Q: The target is an EF-hand domain-containing protein from a Lentisphaerota bacterium.

Target sequence: MTARNQANETRITALMPGKLADILRRAGARHASPEAIQADLDAGAPVNDDGTINLIEYAAWLVGRMADGD

Starting nanobody, numbered sequentially: QVQLVESGGGLVQAGGSLRLSCAVSGRISSSDRMGWFRQAPGKEREFVATIRWGNGFTLYADSVKGRFTISRDTAKNMVFLQMNSLKIEDTALYYCAVGQGGNAFLSILLGINDYWGQGTQVTVSS

The predicted pose of the binder on its target:
Amino acid sequence: MTARNQANETRITALMPGKLADILRRAGARHASPEAIQADLDAGAPVNDDGTINLIEYAAWLVGRMADGD
Amino acid sequence: QVQLVESGGGLVQAGGSLRLSCAVSGRISSSDRMGWFRQAPGKEREFVATIRWGNGFTLYADSVKGRFTISRDTAKNMVFLQMNSLKIEDTALYYCAVGQGGNAFLSILLGINDYWGQGTQVTVSS
């Protein structure tokens, strides 16, 4: 899985956990990992029926968690 | 404080191109995220594209990937959206926005940004 010029082929509404981790790391969450994302899914983060993740819905879940869990 | 002014909107035929500009006044830090959003009549405002000011990292909504390109000119304090292969469904009021702070990436993705422009209309006709 190469990160070369993937923006044109990436669907942010249906990301595999590995790809989501890559995006988060490039966005500045350098310790993001598929394992950390799976822990979030286990904790109730939204997931598509096919196991992919919608980045926008996941981001909303993260923000909601920070407001509630703090 | 930051002010944003969009320009470049207009009427264009499907398949055509437009380039939007966003002039930024005020201080922008390297960790800030610039973004474009759009809102068609009767629909919710939606994320289009974002760019991180410092390193140029970009991300696009699925509906525009491969057709739209966000860019920035740090010397001129400007952000651009090059829109190619325009479709009728791209018709909307387009907004520039800035997300700041530790959660800037999440804020820009979700449209809960500190600063917004007034918008520029793009109308795509058949």
């Amino acid at each position: 899985m190469t990160a070369r010029n993937q923006a044109n082929e990436t669907r942010i509404t249906a990301l595999m956990p590995g790809k989501l981790a890559d995006i988060l790391r490039r966005a500045g969450a350098r310790h993001a990992s598929p394992e950390a994302i799976q822990a979030d899914l286990d904790a109730g983060a939204p997931v598509n029926d096919d196991g992919t993740i919608n980045l926008i819905e996941y981001a909303a879940w993260l923000v909601g968690r920070m407001a509630d869990g703090d | 404080q930051v002010q944003l002014v969009e320009s470049g909107g207009g009427l264009v035929q499907a398949g055509g191109s437009l380039r939007l500009s966003c002039a930024v006044s005020g201080r922008i830090s390297s960790s800030d995220r610039m973004g474009w959003f759009r809102q068609a009549p009767g629909k919710e405002r939606e994320f289009v594209a974002t760019i991180r000011w410092g390193n140029g990292f970009t991300l696009y909504a699925d509906s525009v990937k491969g057709r739209f390109t966000i860019s920035r000119d740090t010397a001129k304090n400007m952000v651009f959206l090059q829109m190619n292969s325009l479709k009728i469904e791209d018709t909307a009021l387009y907004y520039c926005a800035v997300g700041q702070g530790g959660n800037a990436f999440l804020s820009i993705l979700l449209g809960i940004n500190d600063y917004w422009g007034q918008g520029t209309q793009v109308t795509v006709s058949s």

A: All structures and binding outcomes here are predictions from a modeled interface, not measurements.

Q: What happens with N103T, F105G and L110F in CDR3?

A: This mutant is predicted to bind far worse, and the start remains the reference. Originally, Asn103 meets target Met66, Phe105 covers Leu24 and Ala27, and Leu110 rests on Ala59, Ala60 and Val63. The mutant has no reliable pose, though glycine plausibly leaves a hole and phenylalanine may crowd the helix.

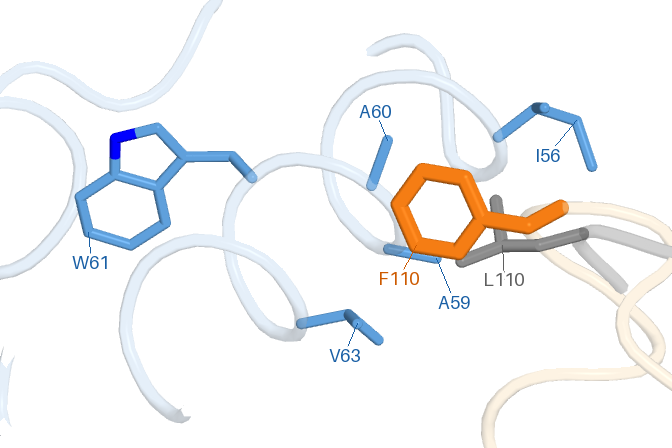
L110F overlaid on the reference pose near Ala59, Ala60 and Val63, with the old side chain gray, the new orange and the target blue. These views use one predicted model apiece and draw its polar contacts as dashes; the text goes by what most predictions agree on, which may be fewer bonds.

Q: And F57L in CDR2, with L106Y and L109F in CDR3?

A: Computed binding goes down sharply, with no dependable placement. In the reference, Phe57 lies against target Arg26 and Ala27, Leu106 against Ala59, Leu62 and Val63, and Leu109 against Leu55 and Ile56. Rings may be too bulky for these leucine sites.

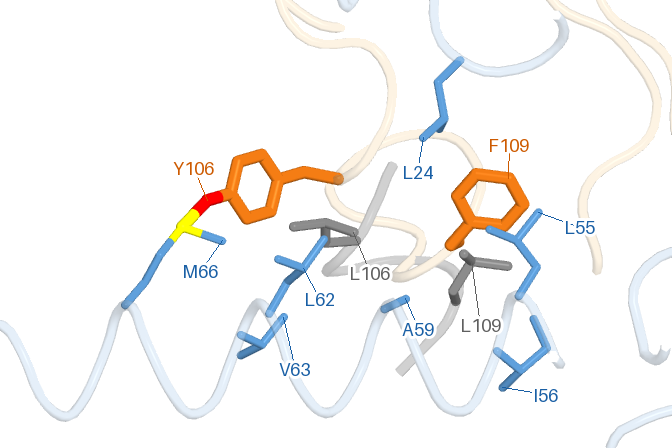
L106Y and L109F beside target Leu55, Ile56, Ala59, Leu62 and Val63.

Q: What about R33L in CDR1 and N55G in CDR2?

A: They bring a large predicted gain and become the reference. Arg33 had hydrogen-bonded to target Ala27's backbone, and Asn55 had grazed Arg26; neither replacement keeps a steady contact. However, binder Arg52 now bonds to Arg26's backbone, and Phe105 also reaches Ile23 and Leu55. The benefit may be indirect, from neighbors settling differently.

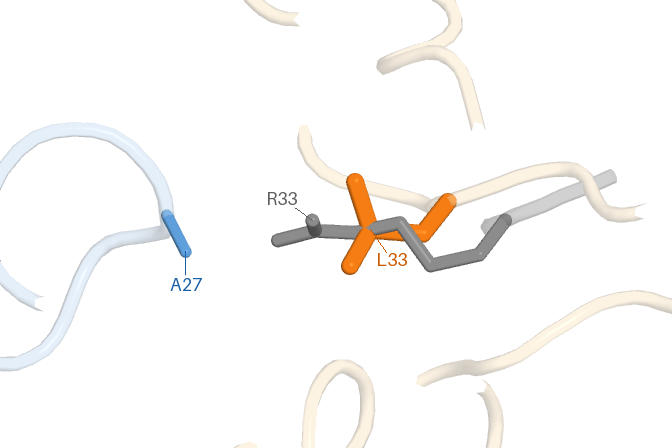
R33L near target Ala27.

Q: How do F57V, L59M and L110F fare?

A: Predicted affinity is much lower. Phe57 now spans target Ile23, Arg26 and Ala27, while CDR2's Leu59 contacts Ile12 and Ile23. Valine could cover less, and Leu110 again gains bulk, but an uncertain pose leaves the cause open.

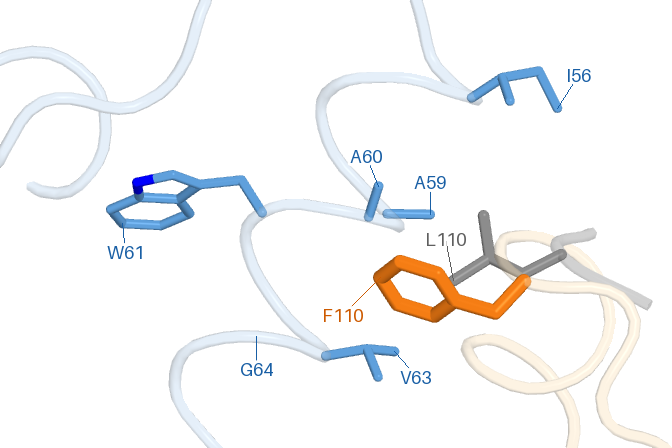
L110F superimposed on the reference pose near target Ala59, Ala60 and Val63.

Q: Suppose F57S is paired with L109F?

A: The pair is predicted to bind far more weakly and cannot be placed reliably. Small, polar serine probably gives up Phe57's nonpolar coverage, while a ring may not fit where Leu109 meets target Leu55, Ile56 and Ala59.

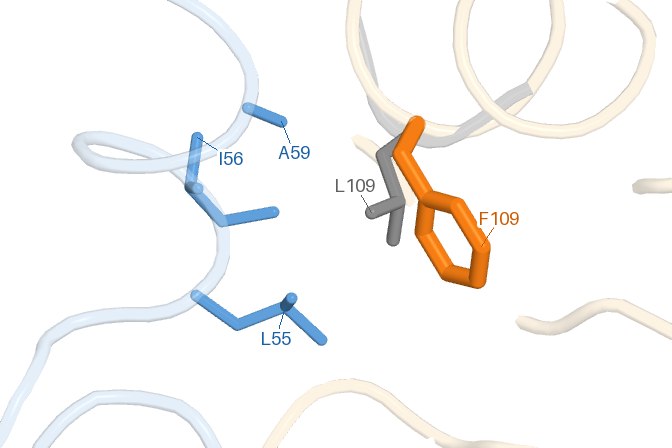
L109F overlaid on the reference pose by target Leu55, Ile56 and Ala59.

Q: What do F57I and L110M do?

A: They cause a large predicted loss, again without a trustworthy pose. Both remain hydrophobic, suggesting that shape matters too, whether against target Ile23 and Ala27 or along the helix at Ala59 and Ala60.

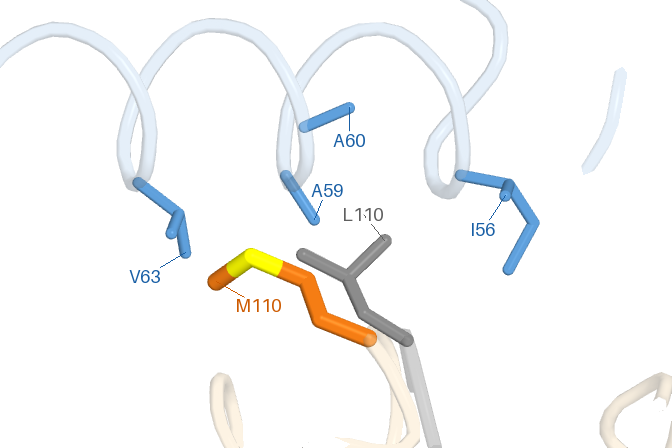
L110M placed on the reference pose near target Ala59, Ala60 and Val63.

Q: And two tyrosines, L59Y and F105Y?

A: Computed binding drops steeply, and the arrangement is unresolved. Leu59 and Phe105 both contact nonpolar target residues, sharing Ile23. Tyrosine could crowd them or bury a hydroxyl without a partner.

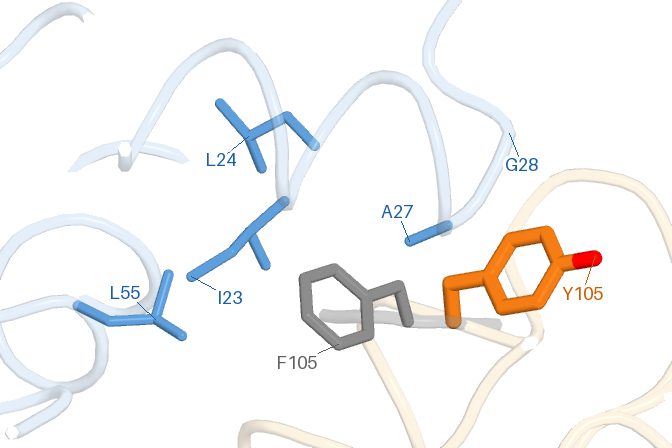
F105Y laid onto the reference pose among target Ile23, Leu24, Ala27 and Leu55.

Q: What comes of R52I, F57L, N103R and F105W?

A: This mutant is predicted to bind worse. Ile52 cannot make arginine's hydrogen bond to target Arg26, while Arg103 still meets Met66. Trp105 reaches Ala59 and Leu62, but both it and Leu57 lose Ile23. Binder Asp62 and Lys65 also lose backbone bonds to the target's loop, so the larger ring may unsettle the wider fit.

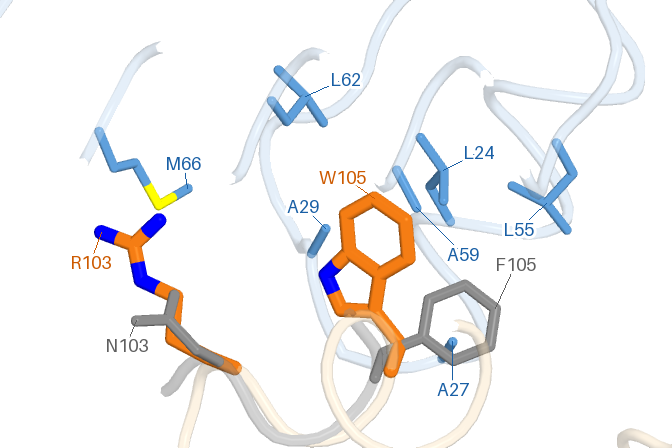
F105W and N103R near target Leu24, Ala27, Leu62 and Met66.

Q: How about L33F, with Q100R and N103H in CDR3?

A: Predicted affinity is higher, making this the reference. Phe33 reaches target Ala27, which leucine did not hold. His103 keeps the Met66 contact, and position 100 still has no steady partner. The added nonpolar contact may help, although no mutation is isolated.

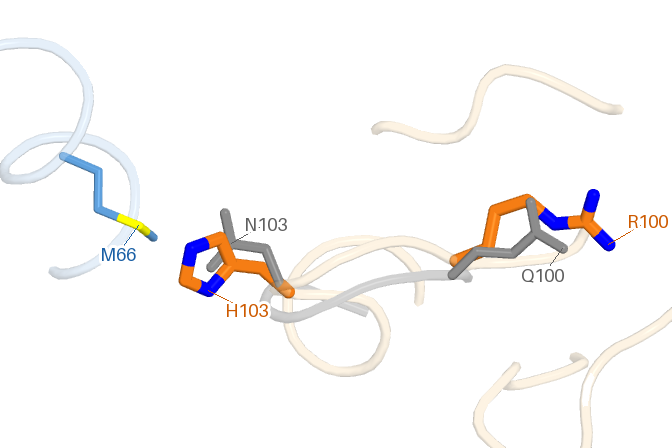
N103H and Q100R, shown with target Met66.

Q: What follows from F57L and H103D?

A: Predicted binding is about unchanged, so the reference stays. Leu57 keeps target Ile23, Arg26 and Ala27, while Asp103 only brushes Met66. Some contacts elsewhere lapse, including Arg52's backbone bond, yet leucine appears tolerable at 57 in this setting.

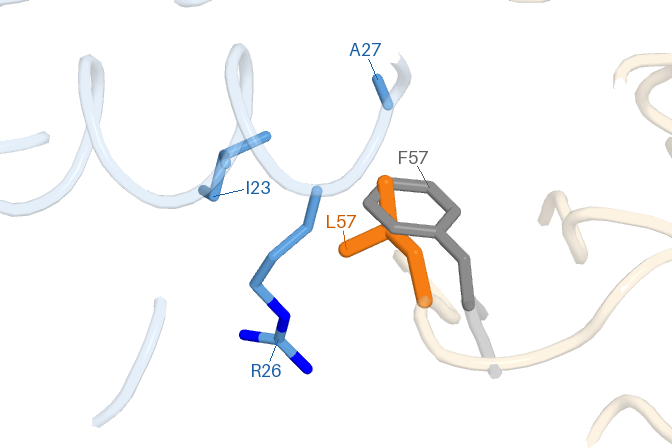
F57L against target Ile23, Arg26 and Ala27.

Q: And F33W, L109I and I112R?

A: Computed binding goes down. Trp33 and Ile109 keep their predecessors' partners, but CDR3's Arg112 scarcely reaches target Val63, where isoleucine had packed. A charged side chain probably suits that nonpolar spot poorly. Phe57 also loses Ala27.

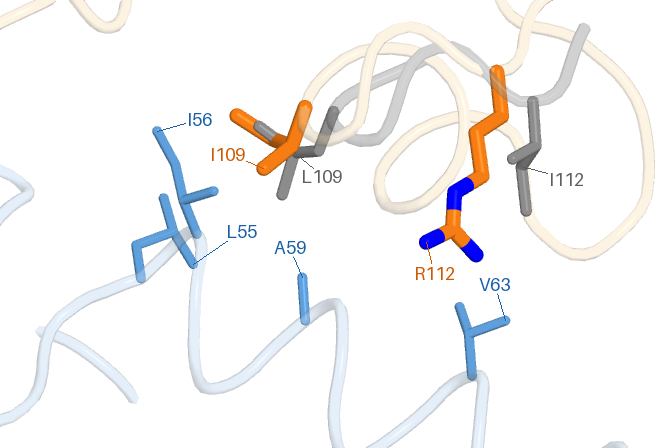
L109I and I112R near target Leu55, Ile56 and Val63.

Q: What about F33N with I112A?

A: The result is a predicted loss. The smaller replacements let go of target Ala27 and Val63, respectively, and Arg52 switches its backbone bond from Arg26 to Ala27. Reduced hydrophobic coverage is a plausible cause.

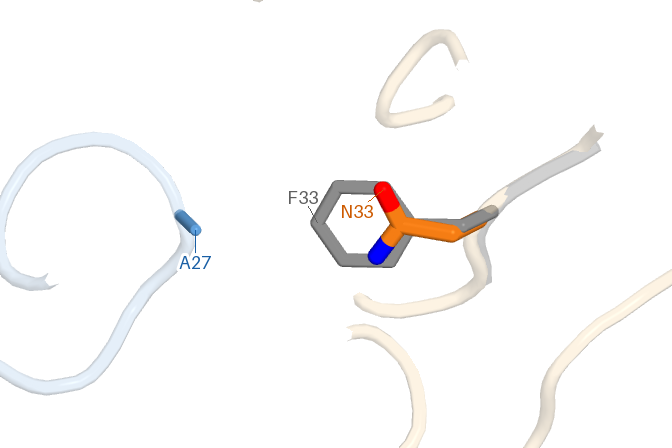
F33N near target Ala27.

Q: How do S31D and F33A in CDR1 fare with G54S and H103N?

A: They are predicted to bind much more weakly. Ala33 loses target Ala27, and Arg52 loses its bond to Arg26. Asn103 retains Met66, while positions 31 and 54 have no steady contact before or after. These shifts do not fully explain so large a drop.

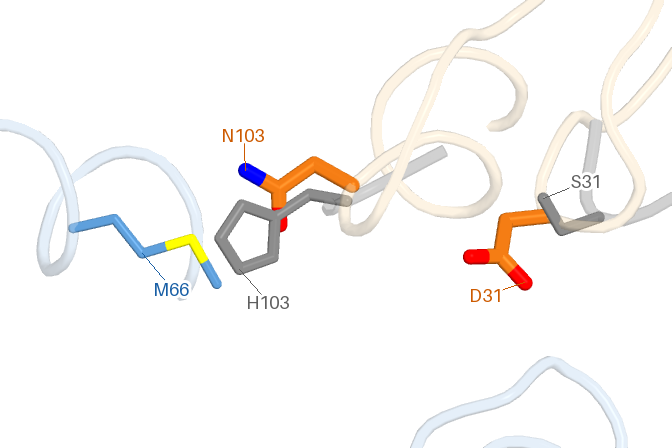
H103N and S31D, shown with target Met66.

Q: What happens with R52Y and F105W?

A: Predicted affinity falls a long way. Tyr52 merely skims target Arg26, with no hydrogen bond. Trp105 again gains Leu62 and loses Ile23, and Phe57 slips off Ala27. Tryptophan may be oversized here, though it is never tested alone.

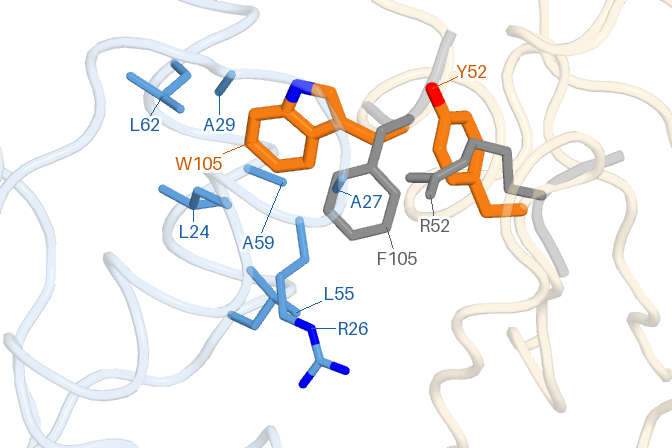
F105W and R52Y near target Leu24, Arg26, Ala27 and Leu62.

Q: And R52F, G55N, G99S and S107F?

A: This mutant is predicted to bind more tightly and becomes the reference. Phe52 settles against target Ala27, while the restored Asn55 takes over hydrogen bonding to Arg26's backbone. In CDR3, Phe107 adds contacts with Val63 and Met66 that serine lacked; Ser99 has no steady partner. The likely benefit is broader nonpolar coverage with that backbone still bonded.

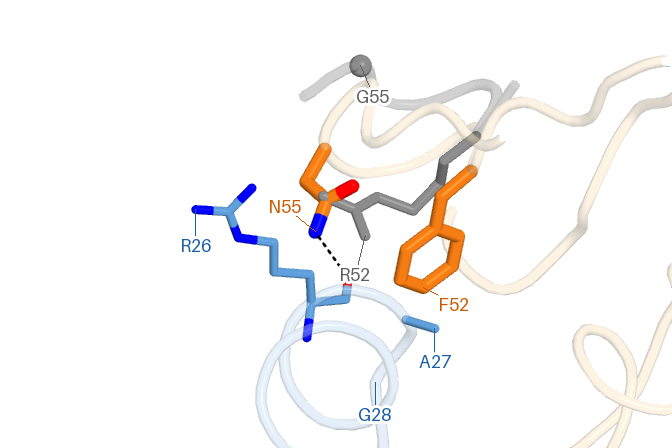
R52F and G55N beside target Arg26, Ala27 and Gly28.

Q: What do F52L, N55W, H103I and F107M give?

A: A large predicted loss, with no credible pose. The mutations remove rings from beside target Ala27, Val63 and Met66, along with the amide that bonds to Arg26. Any of these could contribute.

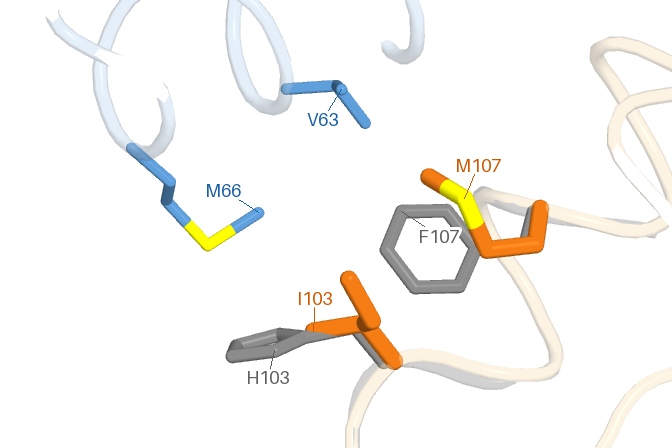
F107M and H103I near target Val63 and Met66.

Q: What about F52Y and L109Q?

A: The pair is predicted to bind far worse, and its position is uncertain. Both add polar groups at nonpolar contacts, a hydroxyl by target Ala27 and an amide by Leu55 and Ile56, which may be costly to bury.

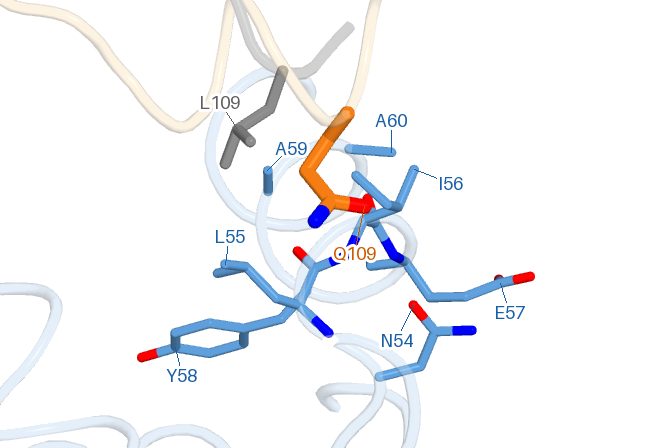
L109Q overlaid on the reference pose near target Leu55 and Ile56.

Q: Which design is best overall?

A: The one carrying R33F, R52F, G99S, Q100R, N103H and S107F, with Asn55 restored. It is predicted to bind far better than the start, with a confidently modeled interface.

Final sequence: QVQLVESGGGLVQAGGSLRLSCAVSGRISSSDFMGWFRQAPGKEREFVATIFWGNGFTLYADSVKGRFTISRDTAKNMVFLQMNSLKIEDTALYYCAVSRGGHAFLFILLGINDYWGQGTQVTVSS

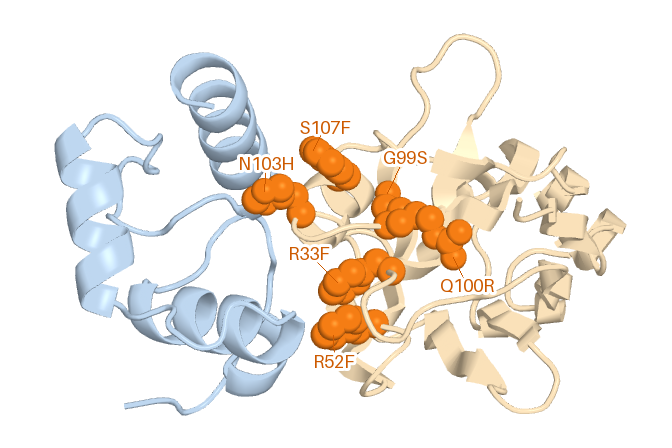
The final complex, with the target pale blue, the binder pale orange and side chains differing from the start as orange spheres.

Q: What does this target want from a binder?

A: The predictions favor close hydrophobic coverage of two helical patches. Around target Ile23 to Ala27, that means phenylalanines at binder positions 33, 52, 57 and 105, supported by Leu59, with Asn55 bonding to Arg26's backbone. Along target Leu55 to Met66, it means leucines at 106, 109 and 110, plus Phe107 and His103.

The framework holds the target's loop: Phe47 meets Ile12, Lys65 meets Thr10, and Asp62 forms a salt bridge with Arg11 and hydrogen bonds to Ile12 and Thr13. These positions are never varied.

The predictions disfavor rings in place of the CDR3 leucines, replacing Phe105, shrinking Phe33, and polar groups at nonpolar contacts. Because the mutations always come in groups, these preferences remain inferences.